# Varying a minibinder against an alpha/beta hydrolase

Our target is an alpha/beta hydrolase from Burkholderiaceae: MSNCSKSAWPPRVVTVPGLHGSEGAHWQSWLERQFARTLRIEQDDWEAPHLARWANAVRDTLARERGPFVLAAHSFGCLAAAHALLRGDLAADVAGVLFVAPASPAKFAFAGSFEARRLSVPSILIGSETDPWMALADARELARHLGSAFVNLGDAGHINTAAGFGPWPRAKYFIDTLVHCAAPQRFREDEEGGRLERRAPSLPQRAPAFAI

Our starting design is a 76-residue minibinder: MSAKEVYKALSYEELRQIIKDEGDKIDMEELIFYVLSQPQGREFMINLLKILSDYPEYSDAVNRGIDKFEKKEAAK

In silico complex, binder last:
Amino acid sequence: MSNCSKSAWPPRVVTVPGLHGSEGAHWQSWLERQFARTLRIEQDDWEAPHLARWANAVRDTLARERGPFVLAAHSFGCLAAAHALLRGDLAADVAGVLFVAPASPAKFAFAGSFEARRLSVPSILIGSETDPWMALADARELARHLGSAFVNLGDAGHINTAAGFGPWPRAKYFIDTLVHCAAPQRFREDEEGGRLERRAPSLPQRAPAFAI
Amino acid sequence: MSAKEVYKALSYEELRQIIKDEGDKIDMEELIFYVLSQPQGREFMINLLKILSDYPEYSDAVNRGIDKFEKKEAAK
């Protein structure tokens, strides 16, 4: 039977590339080298941006792997990751999501539609003022619909290798932040918005056996 | 309000209210830098960024605070 997800802490970092994939110089490839346990979502056809098929690849890959997971998605991969989480058929234990430079659904001709709704896990969405694939205002609004924390990176293009995003320590900080937020929170939500009892503040108490 | 005083907030609603009422009197660059510098600041940072997403006028200050922190980390 499956292992307890707490025994596999910290989560595996899972990259979800966009159209054309992510080459060796891409920040997602750099990020994979910053963690002991990583995984990349593979697509059958990197040139065919089919929302449902790409989301199926996310779901099916994670179903074959042991979690928990934290996702680091880029561009169309952001839509695939969000869609996989929102459809209700993803059984995997996803602890958080980093969405980087999401692409507008309107830029693609796929069957069906993308609808953003509030995610049940913590997330951060990074937008760029100069992203040709989604206007900044639309990225901010997407973050609002998903319930993501939003960061405007300024003049950062599509936040890809061509825009200068290879080694990118800020991505590691955001992933580490999402991992910490998956444990009991320091904050409590107000009673009207749902309140969780505060747990002990130390998270995690132990480093994983191999990663300290 | 100083970054240290803001960081004492213990709930999302408390932090949201502080930003709503006092945001124009807070140095957001220094707040972001301070929060990132704290050993336990990551949860606070997520909640702060969620709140600040409603205040586009602070975007530049947020980026400057993050940049300041990254430069300090790179110098280590």

Let's begin with the site. The binder's fourth helix lies against target residues Thr177, His180 and Cys181 and reaches across to the strand around Phe150. Its fifth helix meets Asn152 on that strand and a helical patch formed by the target's Arg170, Tyr173 and Phe174. All structures and outcomes here come from a structural model, so treat them as likely but untested predictions.

## 1. Glu70→Tyr

Glu70→Tyr is predicted to be beneficial. In the binder's fifth helix, the glutamate forms a salt bridge with target Arg170 and rests against Tyr173. Tyrosine gives up the bridge, keeps Tyr173 and adds Pro169. A ring against proline may be the attraction, although the binder also moves and loses some fourth-helix contacts. This mutant becomes our working design.

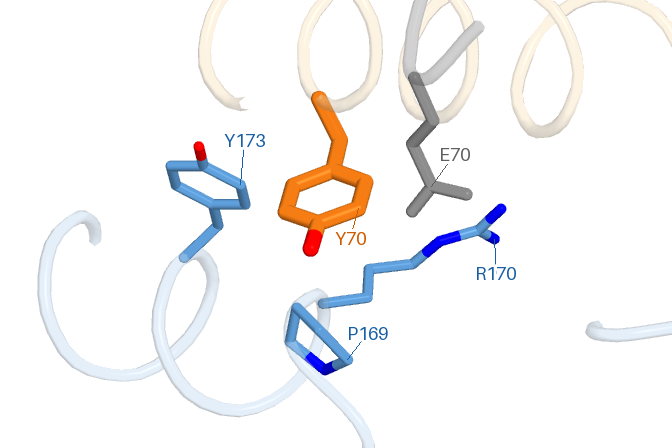
Glu70→Tyr beside target Pro169, Arg170 and Tyr173, with the old side chain gray, the new one orange and target residues blue. Dashes in these pictures mark polar contacts in a single prediction; the discussion ignores those that don't recur across predictions.

## 2. Ala9→Met + Ser11→Arg

The calculation strongly disfavors Ala9→Met + Ser11→Arg. Both original loop residues only graze the target near Phe187, and neither replacement finds a lasting partner. The binder shifts, but the contacts don't explain so large a penalty. We keep neither mutation.

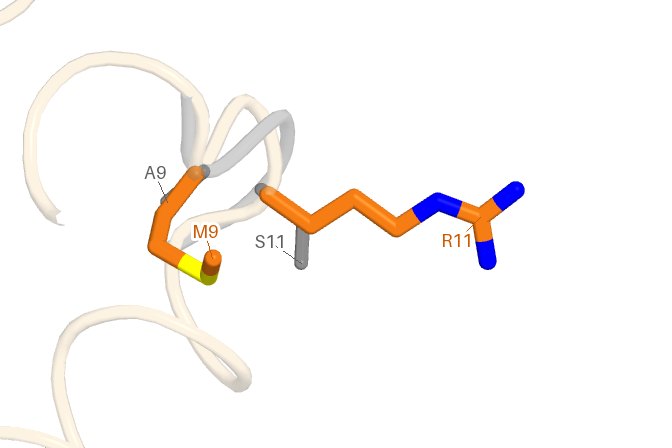
Ala9→Met + Ser11→Arg, with the old binder overlaid on the new pose and no target residue near enough to draw.

## 3. Arg42→His + Ile46→Phe

Arg42→His + Ile46→Phe is strongly favored. Both sit in the fourth helix. Histidine retains arginine's contacts with target Asp176, Thr177 and His180, adds Tyr173 and hydrogen-bonds to Thr177. Where isoleucine meets only Thr177, phenylalanine also reaches target Pro122, Ile124, Ala149 and Cys181. The larger side chain plausibly fills this mostly nonpolar patch better, though this mutant cannot divide the credit. Both mutations enter the working design.

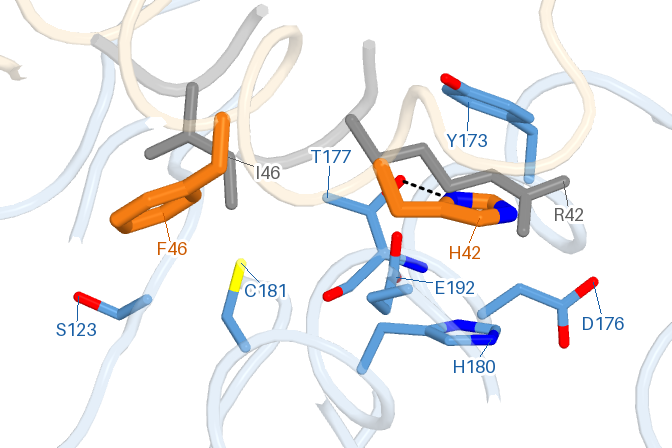
Arg42→His + Ile46→Phe among target Tyr173, Asp176, Thr177, His180 and Cys181.

## 4. His42→Arg

Taken alone, the reversal His42→Arg is predicted to be highly deleterious. Arginine still touches target Tyr173, Thr177 and His180, but loses Asp176 and the hydrogen bond to Thr177. The binder's Phe46 also parts from Thr177. So histidine matters when Phe46 is present, perhaps because a compact ring fits better than a long, charged chain. His42 stays.

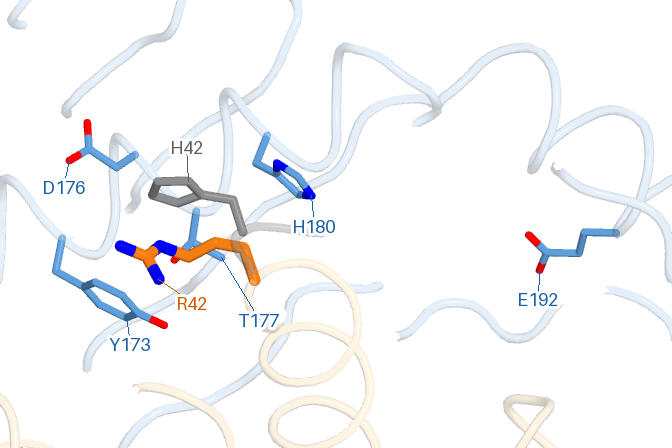
His42→Arg with target Tyr173, Asp176, Thr177 and His180.

## 5. Ile18→Met

Ile18→Met comes out neutral in the calculation. This position lies in the second helix, where neither side chain holds a steady contact with the target. Exchanging one nonpolar residue for another seems tolerated here, and we leave the working design alone.

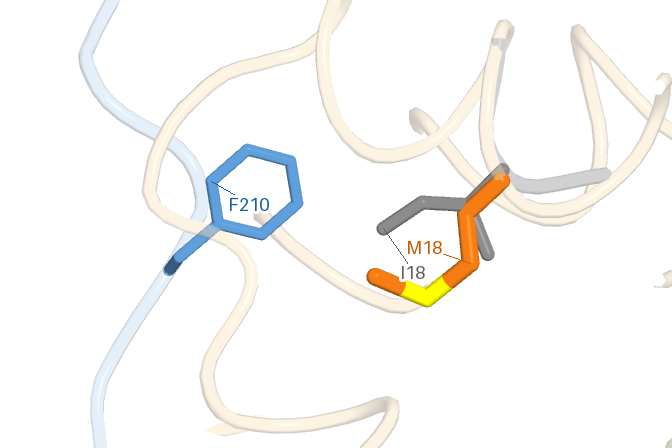
Ile18→Met, shown with target Phe210.

## 6. Asn63→Asp

Asn63→Asp is strongly disfavored. From the fifth helix, asparagine hydrogen-bonds to the backbone of target Asn152 and to Arg170, while leaning on Leu153. The model cannot place the mutant reliably, so we have no new contacts to read. One possibility is that the site needs the amide's hydrogen-bond donor, which aspartate lacks. We retain Asn63.

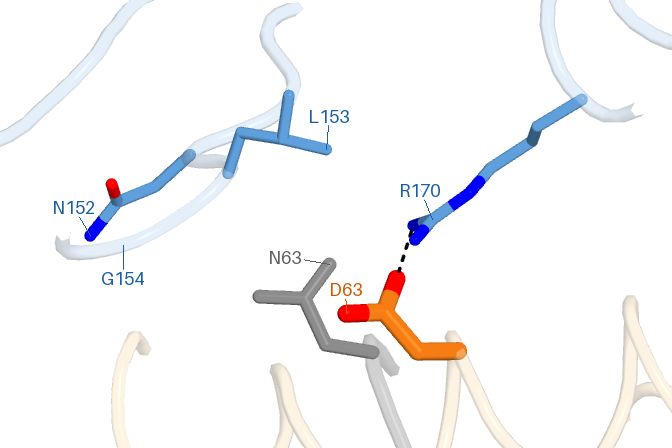
Asn63→Asp near target Asn152, Leu153, Gly154 and Arg170.

## 7. His42→Phe + Tyr70→Glu

Together, His42→Phe + Tyr70→Glu are predicted to be neutral. Phenylalanine meets the same target residues as histidine, without the hydrogen bond to Thr177. Glutamate keeps target Pro169 but loses Arg170. Ring shape may therefore matter more at position 42 than the hydrogen bond, although the two mutations could offset each other. Neither is carried forward.

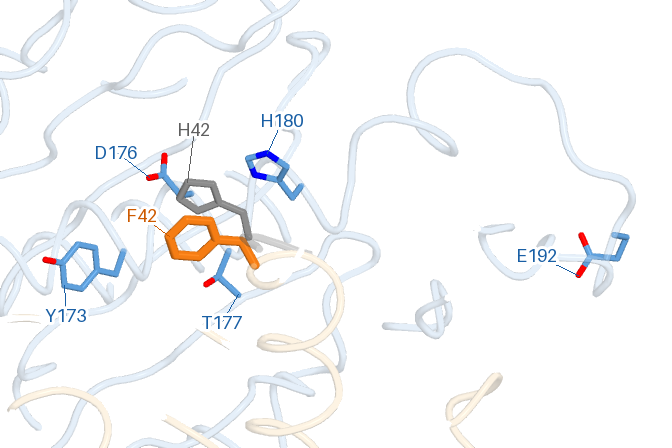
His42→Phe beside target Tyr173, Asp176, Thr177 and His180.

## 8. Phe44→Leu

The prediction for Phe44→Leu is deleterious. Although this position belongs to the fourth helix, neither residue consistently touches the target, so the interface offers no explanation. Phenylalanine might support the binder's own fold, and we keep it.

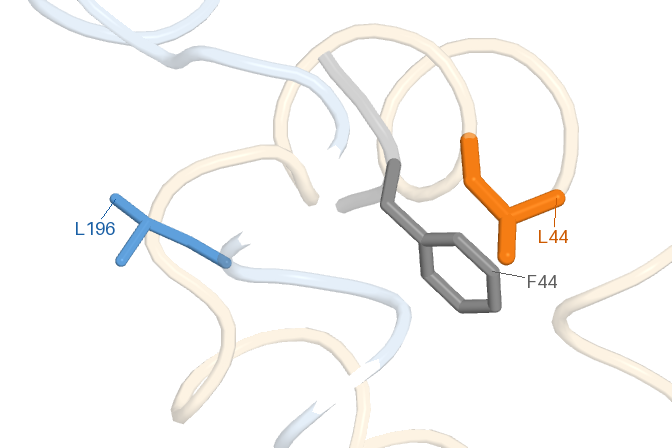
Phe44→Leu, shown with target Leu196.

## 9. Lys25→Ile + Glu43→Arg

Lys25→Ile + Glu43→Arg makes essentially no predicted difference. Loop position 25 has no stable target partner either way. In the fourth helix, Glu43 only brushes target Cys181 and Arg188, whereas arginine settles against Cys181 and hydrogen-bonds to the His180 backbone. It also brings positive charge near Arg188, which may cancel the gain. The working design is unchanged.

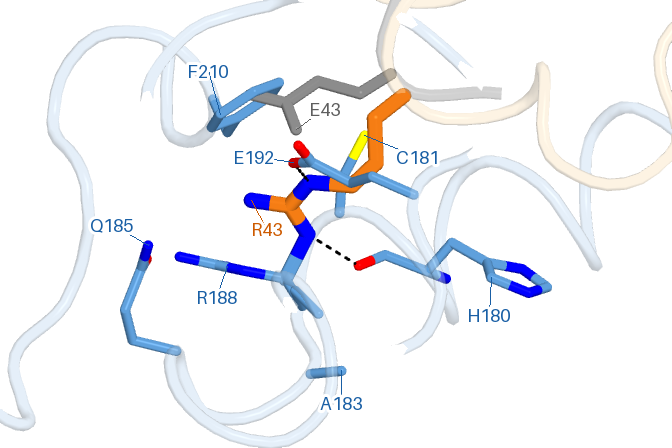
Glu43→Arg with target residues including His180, Cys181 and Arg188.

## 10. Glu43→Gln + Asn63→Leu

The calculation heavily disfavors Glu43→Gln + Asn63→Leu. Glutamine picks up target Phe210, touching it and hydrogen-bonding to its backbone. Leucine lies against target Leu153 and Arg170 but cannot make asparagine's hydrogen bonds. Given the aspartate result, position 63 is the likelier cause, though the pair doesn't isolate it. We set both aside.

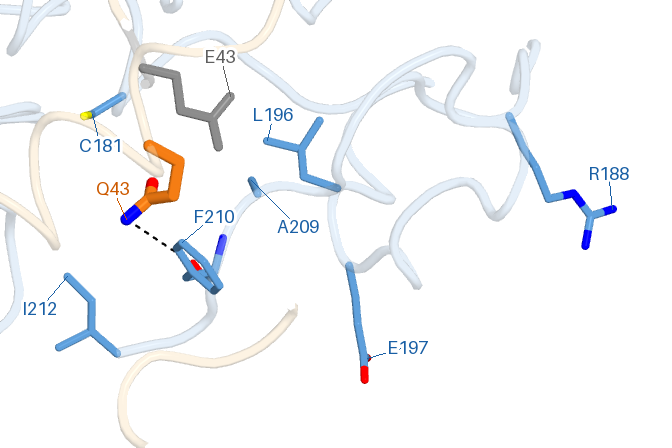
Glu43→Gln with target residues including Cys181, Arg188 and Phe210.

## 11. Asn63→Tyr

Asn63→Tyr is predicted to be strongly deleterious. The ring contacts target Leu153, Arg170 and Phe174, but the hydrogen bonds to Asn152 and Arg170 disappear. Consider aspartate, leucine and tyrosine together: the simplest inference is that this spot suits a small amide that both donates and accepts hydrogen bonds. Asn63 remains.

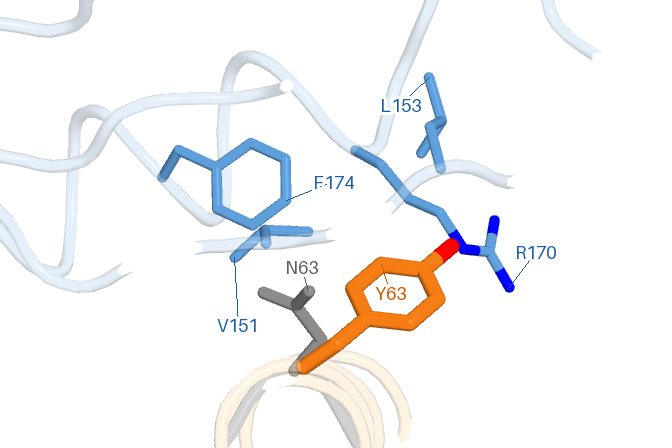
Asn63→Tyr near target Val151, Leu153, Arg170 and Phe174, with the old binder overlaid on the new pose.

## 12. Glu22→Gln + Pro56→Lys

Glu22→Gln + Pro56→Lys is disfavored by the calculation. Position 22, in the second helix, makes no lasting target contact in either form. Early in the fifth helix, Pro56 skims target Arg140, and lysine comes to rest against it. Pairing positive side chains or losing proline's rigidity could be costly, but we cannot exclude an effect of Gln22. We adopt neither.

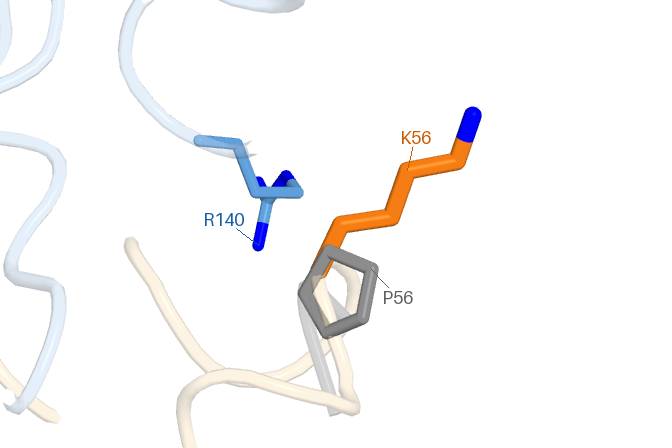
Pro56→Lys beside target Arg140.

## 13. Leu10→Glu + Gln40→Asp

For Leu10→Glu + Gln40→Asp, the predicted effect is neutral. Both are loop positions with only glancing contacts, Leu10 to target Glu197 and Arg198, and Gln40 to Glu191. Neither acidic replacement engages the target steadily. There seems to be little to lose here, and the working design stands.

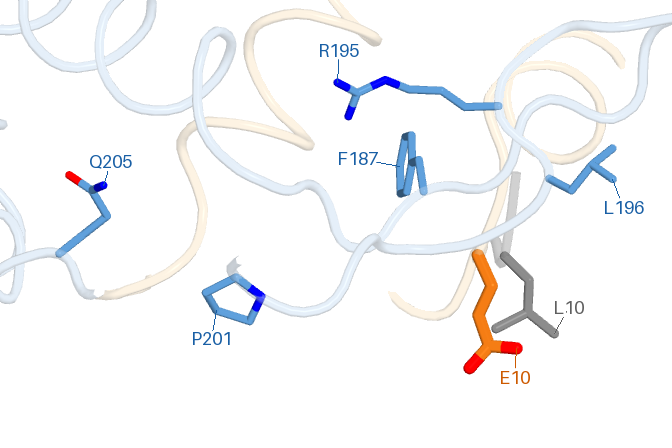
Leu10→Glu with target residues including Phe187, Arg195 and Leu196.

## 14. Tyr70→Glu

On its own, Tyr70→Glu is predicted to be neutral. Tyrosine lies against target Pro169 and Arg170, while glutamate drops Pro169 and restores the salt bridge to Arg170. Notice that tyrosine's earlier advantage has gone, which suggests that its value depends on the rest of the interface. With no gain from the exchange, Tyr70 stays.

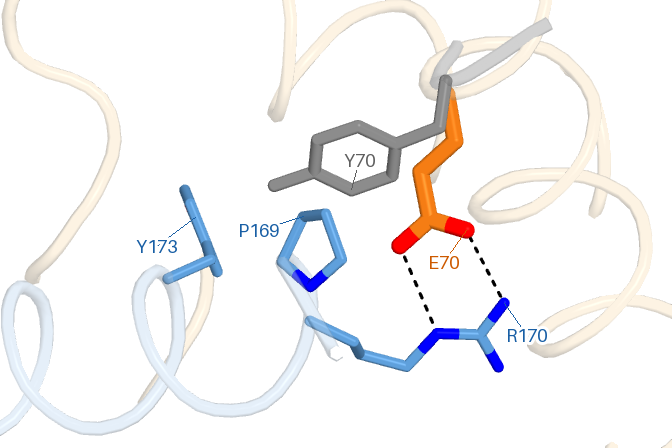
Tyr70→Glu beside target Pro169, Arg170 and Tyr173.

## 15. Ile66→Tyr + Tyr70→Glu

The calculation favors Ile66→Tyr + Tyr70→Glu. In the fifth helix, Ile66 touches only target Arg170, whereas tyrosine spans Arg170, Tyr173 and Phe174. Glu70 meets Pro169 and Tyr173 and holds Arg170 through a salt bridge and a backbone hydrogen bond. Target Tyr173 also gains binder Phe69 while parting from Leu36, His42 and Met45. Since Glu70 alone is neutral, Tyr66 probably drives the gain, possibly with its help. We keep both.

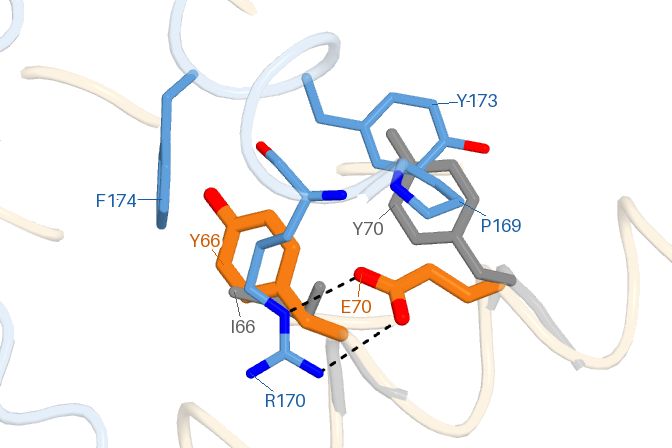
Ile66→Tyr + Tyr70→Glu with target Pro169, Arg170, Tyr173 and Phe174, the old binder overlaid on the new pose.

## What this target asks of a binder

This last mutant is the best of the series and is strongly favored over the start, from which it differs by Arg42→His + Ile46→Phe + Ile66→Tyr.

Here is its sequence: MSAKEVYKALSYEELRQIIKDEGDKIDMEELIFYVLSQPQGHEFMFNLLKILSDYPEYSDAVNRGYDKFEKKEAAK

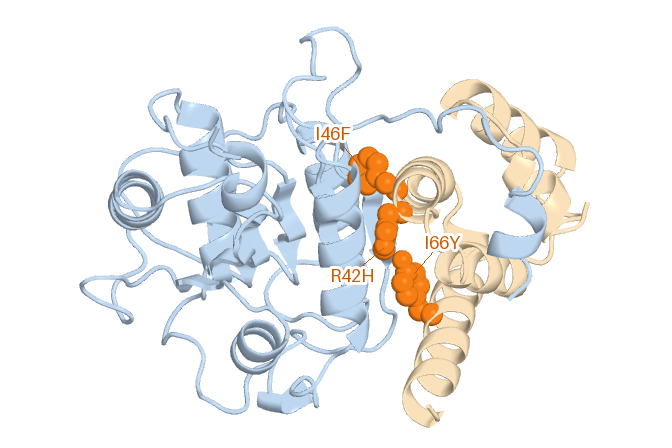
The final complex, with the target pale blue, the binder pale orange and side chains that differ from the start as orange spheres.

The binder's fourth and fifth helices carry the modelled interface. On the fourth, the predictions favor a ring at position 42, against target Asp176, Thr177 and His180: histidine, or possibly phenylalanine. It comes paired with a large nonpolar residue, Phe46, against target Pro122, Ile124, Leu178 and Cys181. Binder Leu49, Lys50 and Ser53 line the neighboring target strand, though none is varied here.

On the fifth helix, the predictions favor asparagine at 63, linking target Asn152 and Arg170, and tyrosine at 66, beside target Tyr173 and Phe174. Position 70 accommodates tyrosine or glutamate depending on its surroundings, with glutamate in the best design.

The calculations argue against arginine at 42 alongside Phe46, against acidic or bulky replacements for Asn63, and against leucine at 44. They also disfavor the paired mutations at 9 and 11 and at 22 and 56, so a position with little target contact is not automatically free to change.